The target is a SiaC family regulatory phosphoprotein domain-containing protein from unclassified Bacteroidota.

Target sequence: MNTLRIESTEISPKIVYDANKYHFEIIGESRPENVREFYDPVIEWMDNFINEINIEKELNFDFKLEYFNSSSAKYILDILYKLTEYNAKGLIITINWYYEDGDDDMLEAGQEMSRMVSFKFNYVIILD

Starting antibody Fv, with heavy (HC) and light (LC) chains each numbered sequentially: VH: QVQLQESGAELVRPGASVKLSCKASGYTFTMSHMNWVKQRPGQGLEWIGNIIPFLDLINYNQKFKDKATLTVDKSSNTAYIQLSSPTSEDSAVYYCTRLGGDRSYWGQGTTLTVSA VL: DIQLTQSPALMSASPGEKVTMTCSASSSVGAMYWYQQKPRSSPKPWIYLTDDLYSGVPARFSGSGSGTSYSLTISSMEAEDAATYYCQQLNYYKVTFGGGTKLELK

Modelled complex:
């Protein structure tokens, strides 16, 4: 299974989806100029992942987003929805939504996305 | 505490556009969605649509796409539904609500009566 | 769009009886929500994410199901449970309600 590795830029997050190391994270800001071009490879990787994987271990997906614009939010929801489909197919999925202490907006954004995909998230506070 | 306070009952003539309001408090308005639900006397619940500000998105039930217009005023934390060309079939209670998750809240409902 | 069909539309139960009502979805959904409504009142949140009770809901209520088939169960009917119950799903952006099950005290 190929690893998905996308390095961060000033306007786009780092993404590492590595089934061999059980490491799945998105980290940073998301405001890419072409949001479809940035996220389509991620969605395609995730479609292939479920068709080729047989993992019995719990999979933790970490969302460490510092900021995202509305067009990115639509793709972040697509990724989250895909994870709920993994769970429906028998994978044990934990979604960890990280937020800075005092960032009530990021926490509430995760709660709203959780409502839309009908799946419980684990909320992790980042203390500085 | 979360509160959704809807505007008072309305009586309108057929064809006269009407705008109902829902004032929200007790949470971060811009980071949440707002749904509108219709209930005719003795009937079930119908979802009209929602507005999701942090996604810049408004979704409609196809049945209502030509009837209802959803807007928000972020400065007053108020959501609106405007009904165009009302008929007797639009006579109902209209609820604003946050649906889903462990935090679901409903307004008290606004009764709209469209005179014959 | 996903349709929800509740069964039965109308039922009655005596105090102490076990009550089960169902909600069928036209295609698979990830979770089901339930609301209790009494006359002249707004719907009250009752069960979320299939099997979790909202605060203040009596422990005699439970929810279960997956895929296209969901149910609400009352282990022992009480008079205050007479109401109409609606199921609801949220699939991405869109919401659907079932037609309701009216539960009467026998």
């Amino acid at each position: 299974m190929n690893t998905l590795r996308i390095e961060s830029t000033e306007i786009s997050p780092k993404i590492v989806y590595d089934a061999n190391k059980y490491h799945f994270e998105i980290i940073g800001e998301s405001r890419p100029e072409n949001v479809r071009e940035f996220y389509d490879p991620v969605i395609e990787w995730m479609d292939n992942f479920i068709n080729e994987i047989n993992i019995e271990k719990e999979l933790n997906f970490d969302f460490k987003l510092e900021y995202f614009n509305s067009s990115s939010a639509k793709y972040i929801l697509d990724i989250l929805y895909k994870l709920t489909e993994y769970n429906a197919k028998g994978l044990i999925i934990t979604i960890n939504w990280y937020y800075e202490d005092g960032d009530d907006d990021m926490l509430e954004a995760g709660q709203e996305m959780s409502r839309m995909v009908s799946f419980k998230f684990n909320y992790v506070i980042i203390l500085d | 505490q979360v509160q959704l306070q809807e505007s008072g009952a309305e009586l309108v003539r057929p064809g006269a556009s009407v705008k109902l309001s829902c004032k929200a408090s007790g949470y971060t308005f811009t980071m949440s969605h707002m749904n509108w639900v219709k209930q005719r006397p003795g009937q079930g619940l119908e979802w009209i649509g929602n507005i999701i500000p942090f996604l810049d998105l408004i979704n409609y039930n196809q049945k209502f796409k030509d009837k209802a217009t959803l807007t928000v005023d972020k400065s007053s934390n108020t959501a609106y539904i405007q009904l165009s060309s009302p008929t007797s079939e639009d006579s109902a209670v209209y609820y604003c609500t946050r649906l889903g998750g462990d935090r679901s809240y409903w307004g008290q409902g606004t009764t709209l009566t469209v005179s014959a | 769009d996903i349709q929800l069909t509740q069964s039965p539309a109308l039922m009655s139960a005596s105090p102490g009886e076990k009550v089960t009502m169902t909600c069928s979805a036209s295609s698979s959904v990830g979770a089901m929500y339930w609301y209790q409504q009494k006359p002249r009142s707004s719907p009250k949140p009752w069960i979320y994410l299939t099997d979790d009770l909202y605060s203040g809901v009596p422990a005699r209520f439970s929810g279960s199901g997956s895929g296209t088939s969901y149910s609400l169960t009352i282990s022992s009917m009480e008079a205050e449970d007479a109401a109409t119950y609606y199921c609801q799903q949220l699939n991405y952006y869109k919401v659907t309600f079932g037609g309701g099950t009216k539960l009467e005290l026998k």

All structures and binding changes here are computational predictions, not measurements.

## Mutant 1

HC S32 grazes target E112, while HC H33 hydrogen-bonds to E112 and packs against it and R115. Is HC S32Y with HC H33P likely to gain or lose affinity?

It is predicted to lose a great deal, and no reliable pose emerges. Tyrosine may crowd the site, or proline may distort the loop.

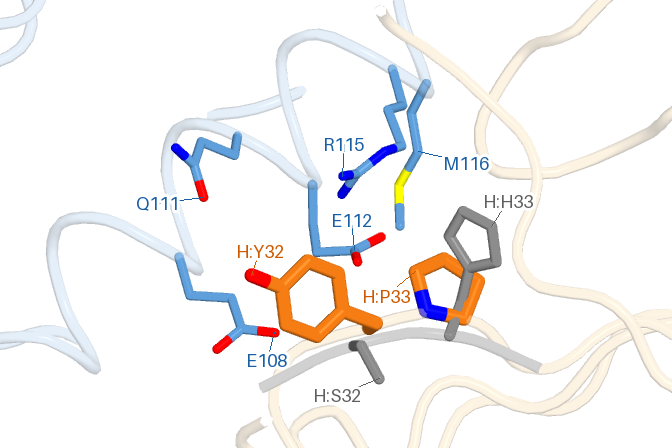
HC S32Y and H33P overlaid near target E112 and R115, with old side chains gray, new ones orange and the target blue. The close-ups each come from a single predicted structure, whose polar contacts are dashed; the text goes by what most predictions agree on, which may be fewer bonds.

## Mutant 2

HC R103 lies at the edge of target R115. Does HC R103M leave affinity intact?

Yes, predicted affinity holds. Methionine is just as peripheral, so removing this positive charge apparently achieves little alone.

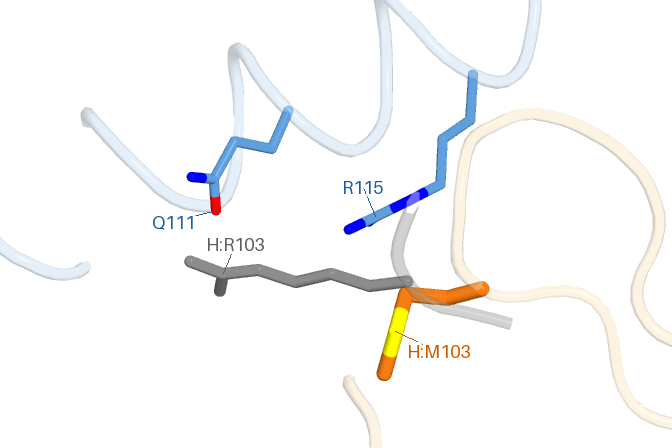
HC R103M with target Q111 and R115.

## Mutant 3

HC G100 only brushes target R115. Does HC G100S gain or lose affinity against the parent sequence?

It loses predicted affinity. Serine grazes R115 and M116, and the pose shifts, gaining some contacts but breaking hydrogen bonds to target E108 and E112. The loop may need glycine's flexibility.

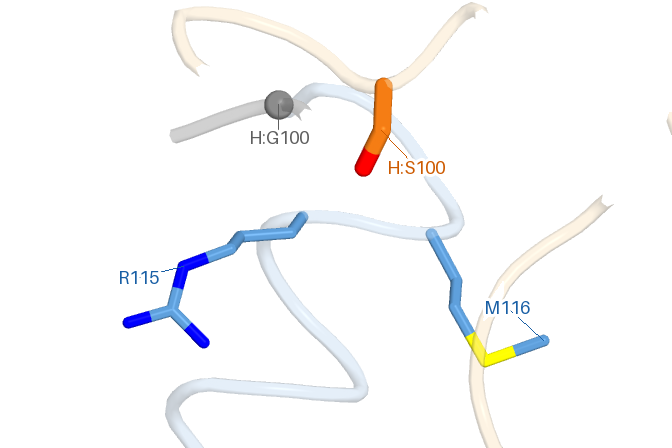
HC G100S with target R115 and M116.

## Mutant 4

HC H33 engages target E112 and R115, and LC L49 rests on target S118 and K120. How is affinity likely to respond to HC H33E with LC L49Q?

It is expected to hold. Glutamate loses the E112 contacts, while glutamine hydrogen-bonds to the S118 backbone and LC Y93 gains target D78 and Y81. Gains and losses may cancel.

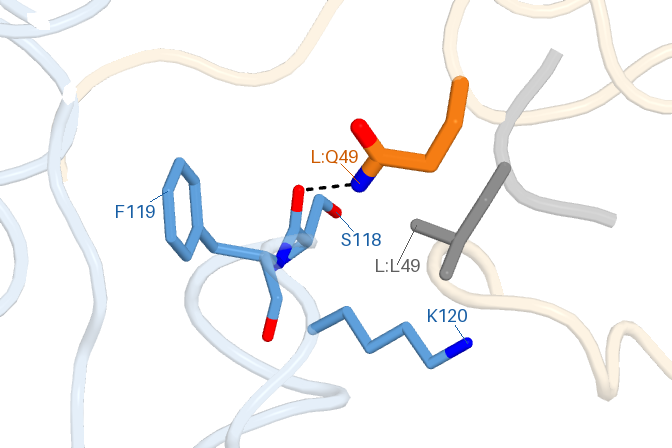
LC L49Q with target S118, F119 and K120.

## Mutant 5

HC F54 packs against target E112, M113 and M116. LC Y92 lies against target L77 and Y81 and hydrogen-bonds to D78 and, backbone to backbone, M116. Does affinity survive HC F54L with LC Y92D?

No, predicted affinity collapses, leaving no dependable pose. Two aromatic rings go at once, and aspartate may repel D78, though neither substitution can be blamed alone.

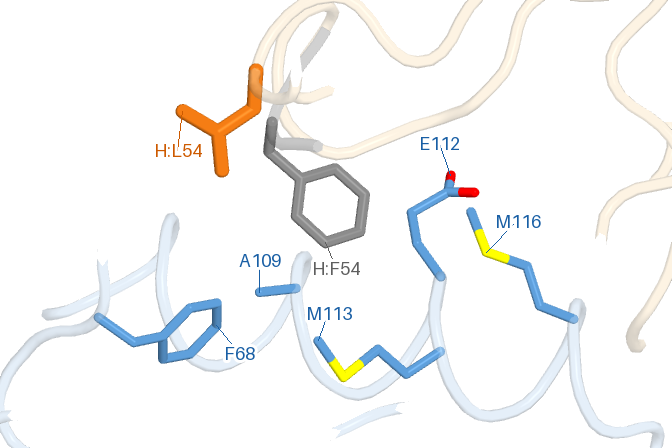
HC F54L overlaid near target E112, M113 and M116.

## Mutant 6

HC M31 sits against target D105, E108 and A109, and LC Y92 engages target L77, D78, Y81 and M116. Does HC M31R with LC Y92N gain or lose affinity?

It loses in the model. Arginine merely skims A109 and E112, forming no salt bridge, and asparagine only skims Y81. Lost packing at either position could be responsible.

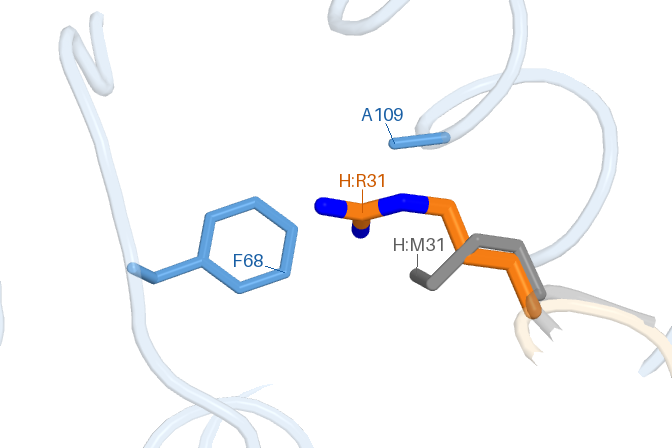
HC M31R near target F68 and A109.

## Mutant 7

HC T28 hydrogen-bonds to target E108. Is HC T28Q predicted to gain or lose affinity?

Neither; computed affinity stays about the same. Glutamine packs against E108 and bonds to it through the binder backbone, apparently an even trade.

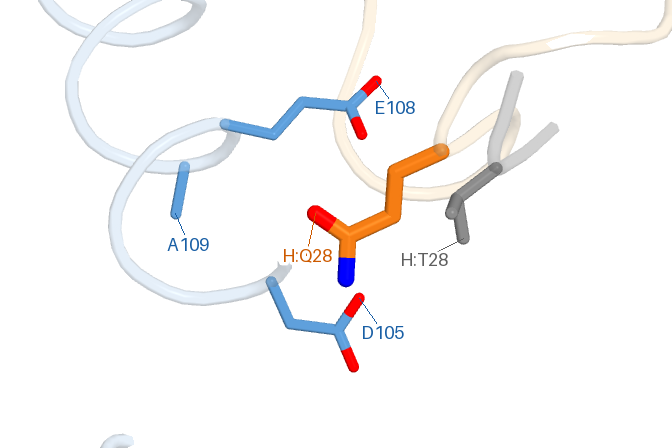
HC T28Q with target D105, E108 and A109.

## Mutant 8

HC L55 contacts target A73 and M116, and LC D52 forms a salt bridge with target K120. Does HC L55Y with LC D52W preserve affinity?

No, computed affinity falls sharply, and the model cannot place the binder with confidence. Either larger ring may fit poorly, and tryptophan cannot replace the charge pair.

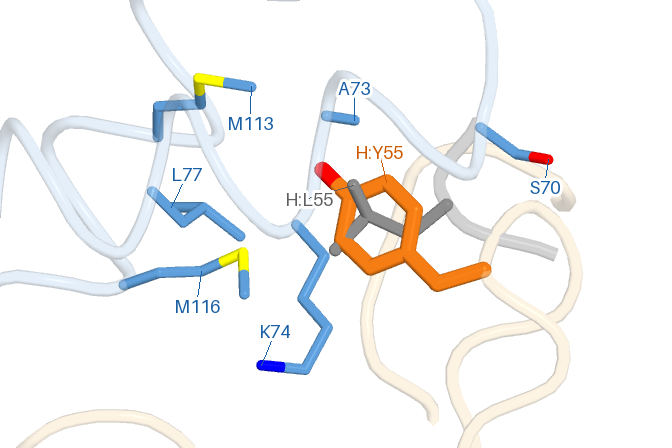
HC L55Y near target A73, K74 and M116.

## Mutant 9

LC L90 packs against target R115 and M116, and its backbone hydrogen-bonds to target S118. Does LC L90P gain or lose affinity?

It is predicted to lose heavily, with no trustworthy pose. Proline lacks an amide hydrogen and restricts the backbone, so it probably disrupts CDR-L3.

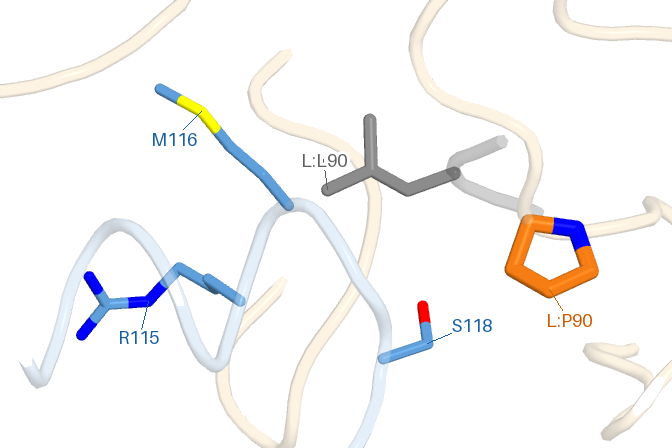
LC L90P near target R115, M116 and S118.

## Mutant 10

LC L49 rests on target S118 and K120. Is LC L49I likely to gain or lose affinity?

Modelled affinity stays about level. Isoleucine keeps both contacts and adds F119, suggesting that either hydrophobic shape suits this loop.

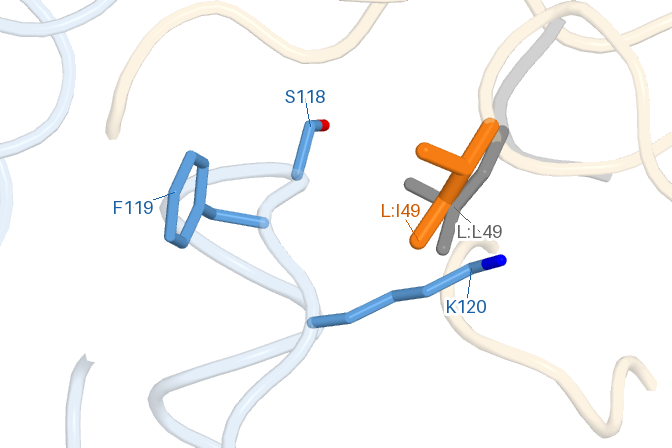
LC L49I with target S118, F119 and K120.

## Mutant 11

HC R103 grazes target R115, and LC G30 has no stable contact. Does HC R103Q with LC G30S leave affinity unchanged?

No, predicted affinity increases, and this mutant becomes the parent sequence. HC Q103 makes a backbone hydrogen bond to R115, and LC S30 lightly meets target T84, A88, V117 and S118, although HC H33 and F54 lose some packing. Since HC R103M was neutral, charge removal alone is an unlikely explanation.

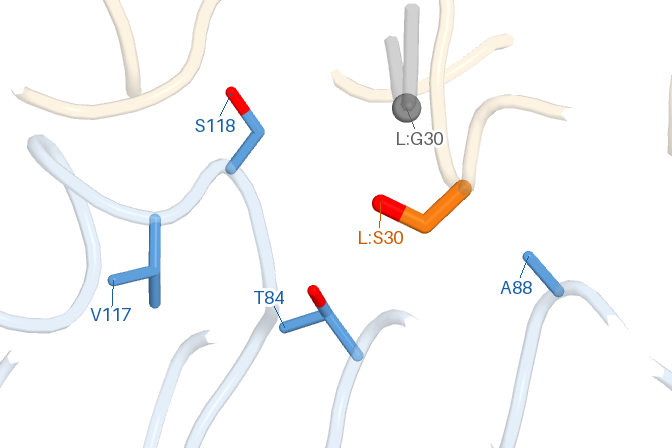
LC G30S with target T84, A88, V117 and S118.

## Mutant 12

The backbone of HC Q103 now bonds to target R115. Does HC Q103A gain or lose against the new parent sequence?

Neither; modelled affinity is conserved, and glutamine stays. Alanine only brushes R115, so that bond seems dispensable. This hints, without proof, that LC S30 contributes to the preceding gain.

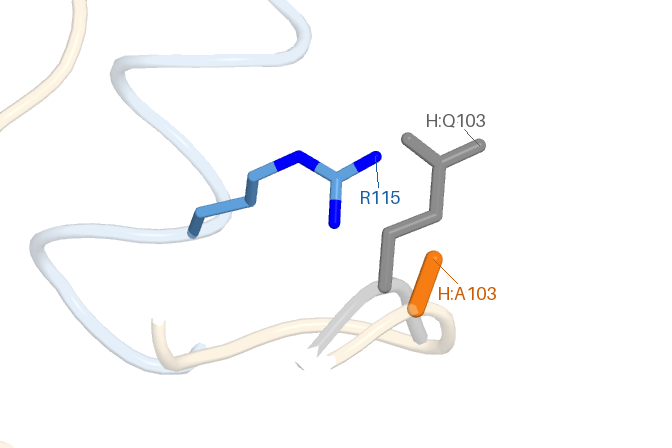
HC Q103A with target R115.

## Mutant 13

HC G101 makes marginal contact with target R115. Which way is HC G101W likely to move affinity?

It is predicted to fall, even though tryptophan packs against R115 and K120. The contacts do not explain the loss; replacing glycine may strain CDR-H3.

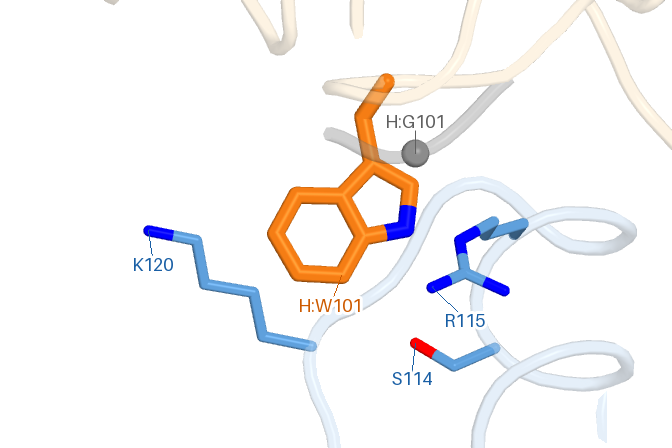
HC G101W with target S114, R115 and K120.

## Mutant 14

HC L99 scarcely reaches target R115. Does HC L99A leave affinity as it is?

No, computed affinity rises, and the substitution joins the parent sequence. Alanine makes no lasting contact, but HC Q103 now packs against R115. The smaller side chain may let the loop settle.

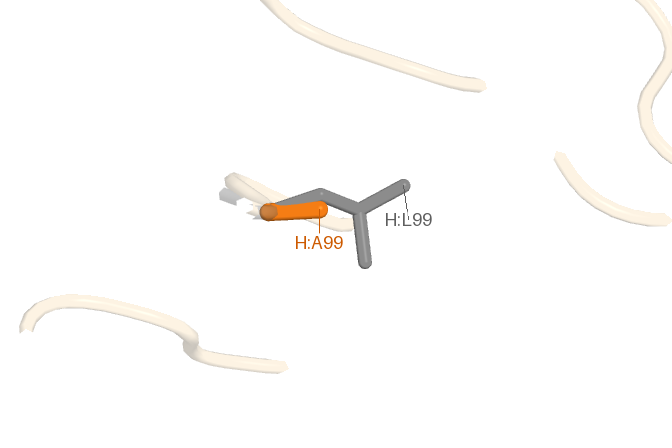
HC L99A, with no target residue near enough to draw.

## Mutant 15

LC Y92 now packs against target L77, D78 and M116, with hydrogen bonds to D78 and the M116 backbone. LC Y93 lies against target Y81. Does LC Y92F with LC Y93S gain or lose affinity?

It suffers a large predicted loss. Phenylalanine keeps L77 and the backbone bond but has no hydroxyl for D78, while serine loses Y81. Either could account for the drop.

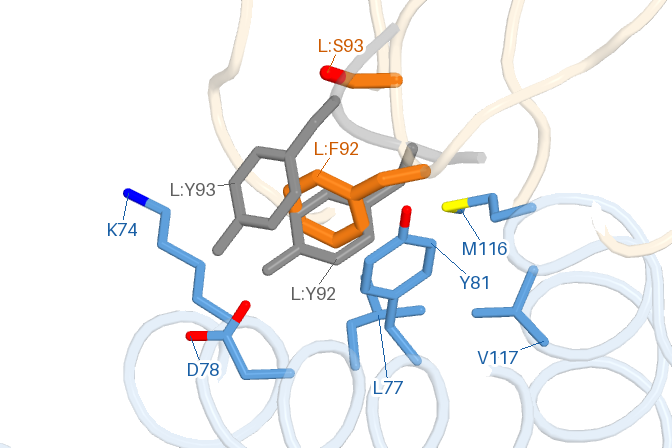
LC Y92F and Y93S with target L77, D78, Y81 and M116.

## Mutant 16

HC H33 now packs against target M116, while LC Y33 packs against and hydrogen-bonds to target S118. Is HC H33M with LC Y33T likely to gain or lose affinity?

It is expected to gain, and both substitutions are kept. Methionine only grazes target Y81 and M116, and threonine makes no steady contact. Elsewhere, HC L55 reaches target S70, LC L49 reaches F119 and LC Y92 bonds to the K82 backbone, while the LC D52 salt bridge and LC L90 hydrogen bond disappear. The benefit may come from indirect resettling of the interface.

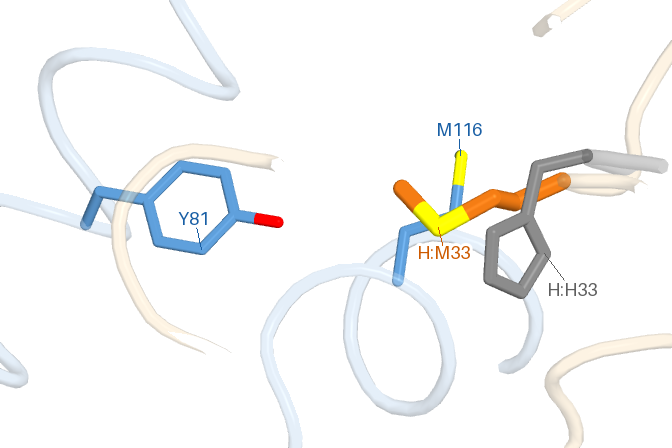
HC H33M with target Y81 and M116.

## The resulting design

The best design carries HC H33M, L99A and R103Q with LC G30S and Y33T. It has a confidently modelled interface and is predicted to bind far better than the start.

Final sequence: VH: QVQLQESGAELVRPGASVKLSCKASGYTFTMSMMNWVKQRPGQGLEWIGNIIPFLDLINYNQKFKDKATLTVDKSSNTAYIQLSSPTSEDSAVYYCTRAGGDQSYWGQGTTLTVSA VL: DIQLTQSPALMSASPGEKVTMTCSASSSVSAMTWYQQKPRSSPKPWIYLTDDLYSGVPARFSGSGSGTSYSLTISSMEAEDAATYYCQQLNYYKVTFGGGTKLELK

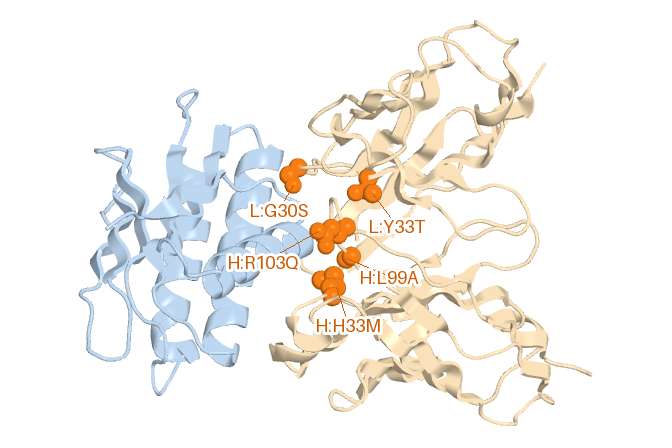
The final complex, with the target pale blue, the binder pale orange and substituted side chains as orange spheres.

The predictions favor tyrosines at LC 92 and 93, offering rings and hydrogen bonds to the target helix spanning K74 to K82. Hydrophobic HC I52, F54, L55 and L57 cover target S70, A73, K74 and M116, and leucine or isoleucine at LC 49 suits target S118 to K120. A small serine at LC 30 fits against target T84, N87 and F119.

The target's charged patch is met by complementary partners: HC T28 and S32 hydrogen-bond to E108 and E112, while HC R98 pairs with E112 and HC D102 with R115.

The predictions also favor a compact CDR-H3, with alanine at HC 99 and glycines at 100 and 101, whereas HC 28 and 103 tolerate some variety. They argue against proline at LC 90 and, on evidence from paired substitutions only, against proline or added rings in the HC contact loops and against replacing the LC CDR-L3 tyrosines.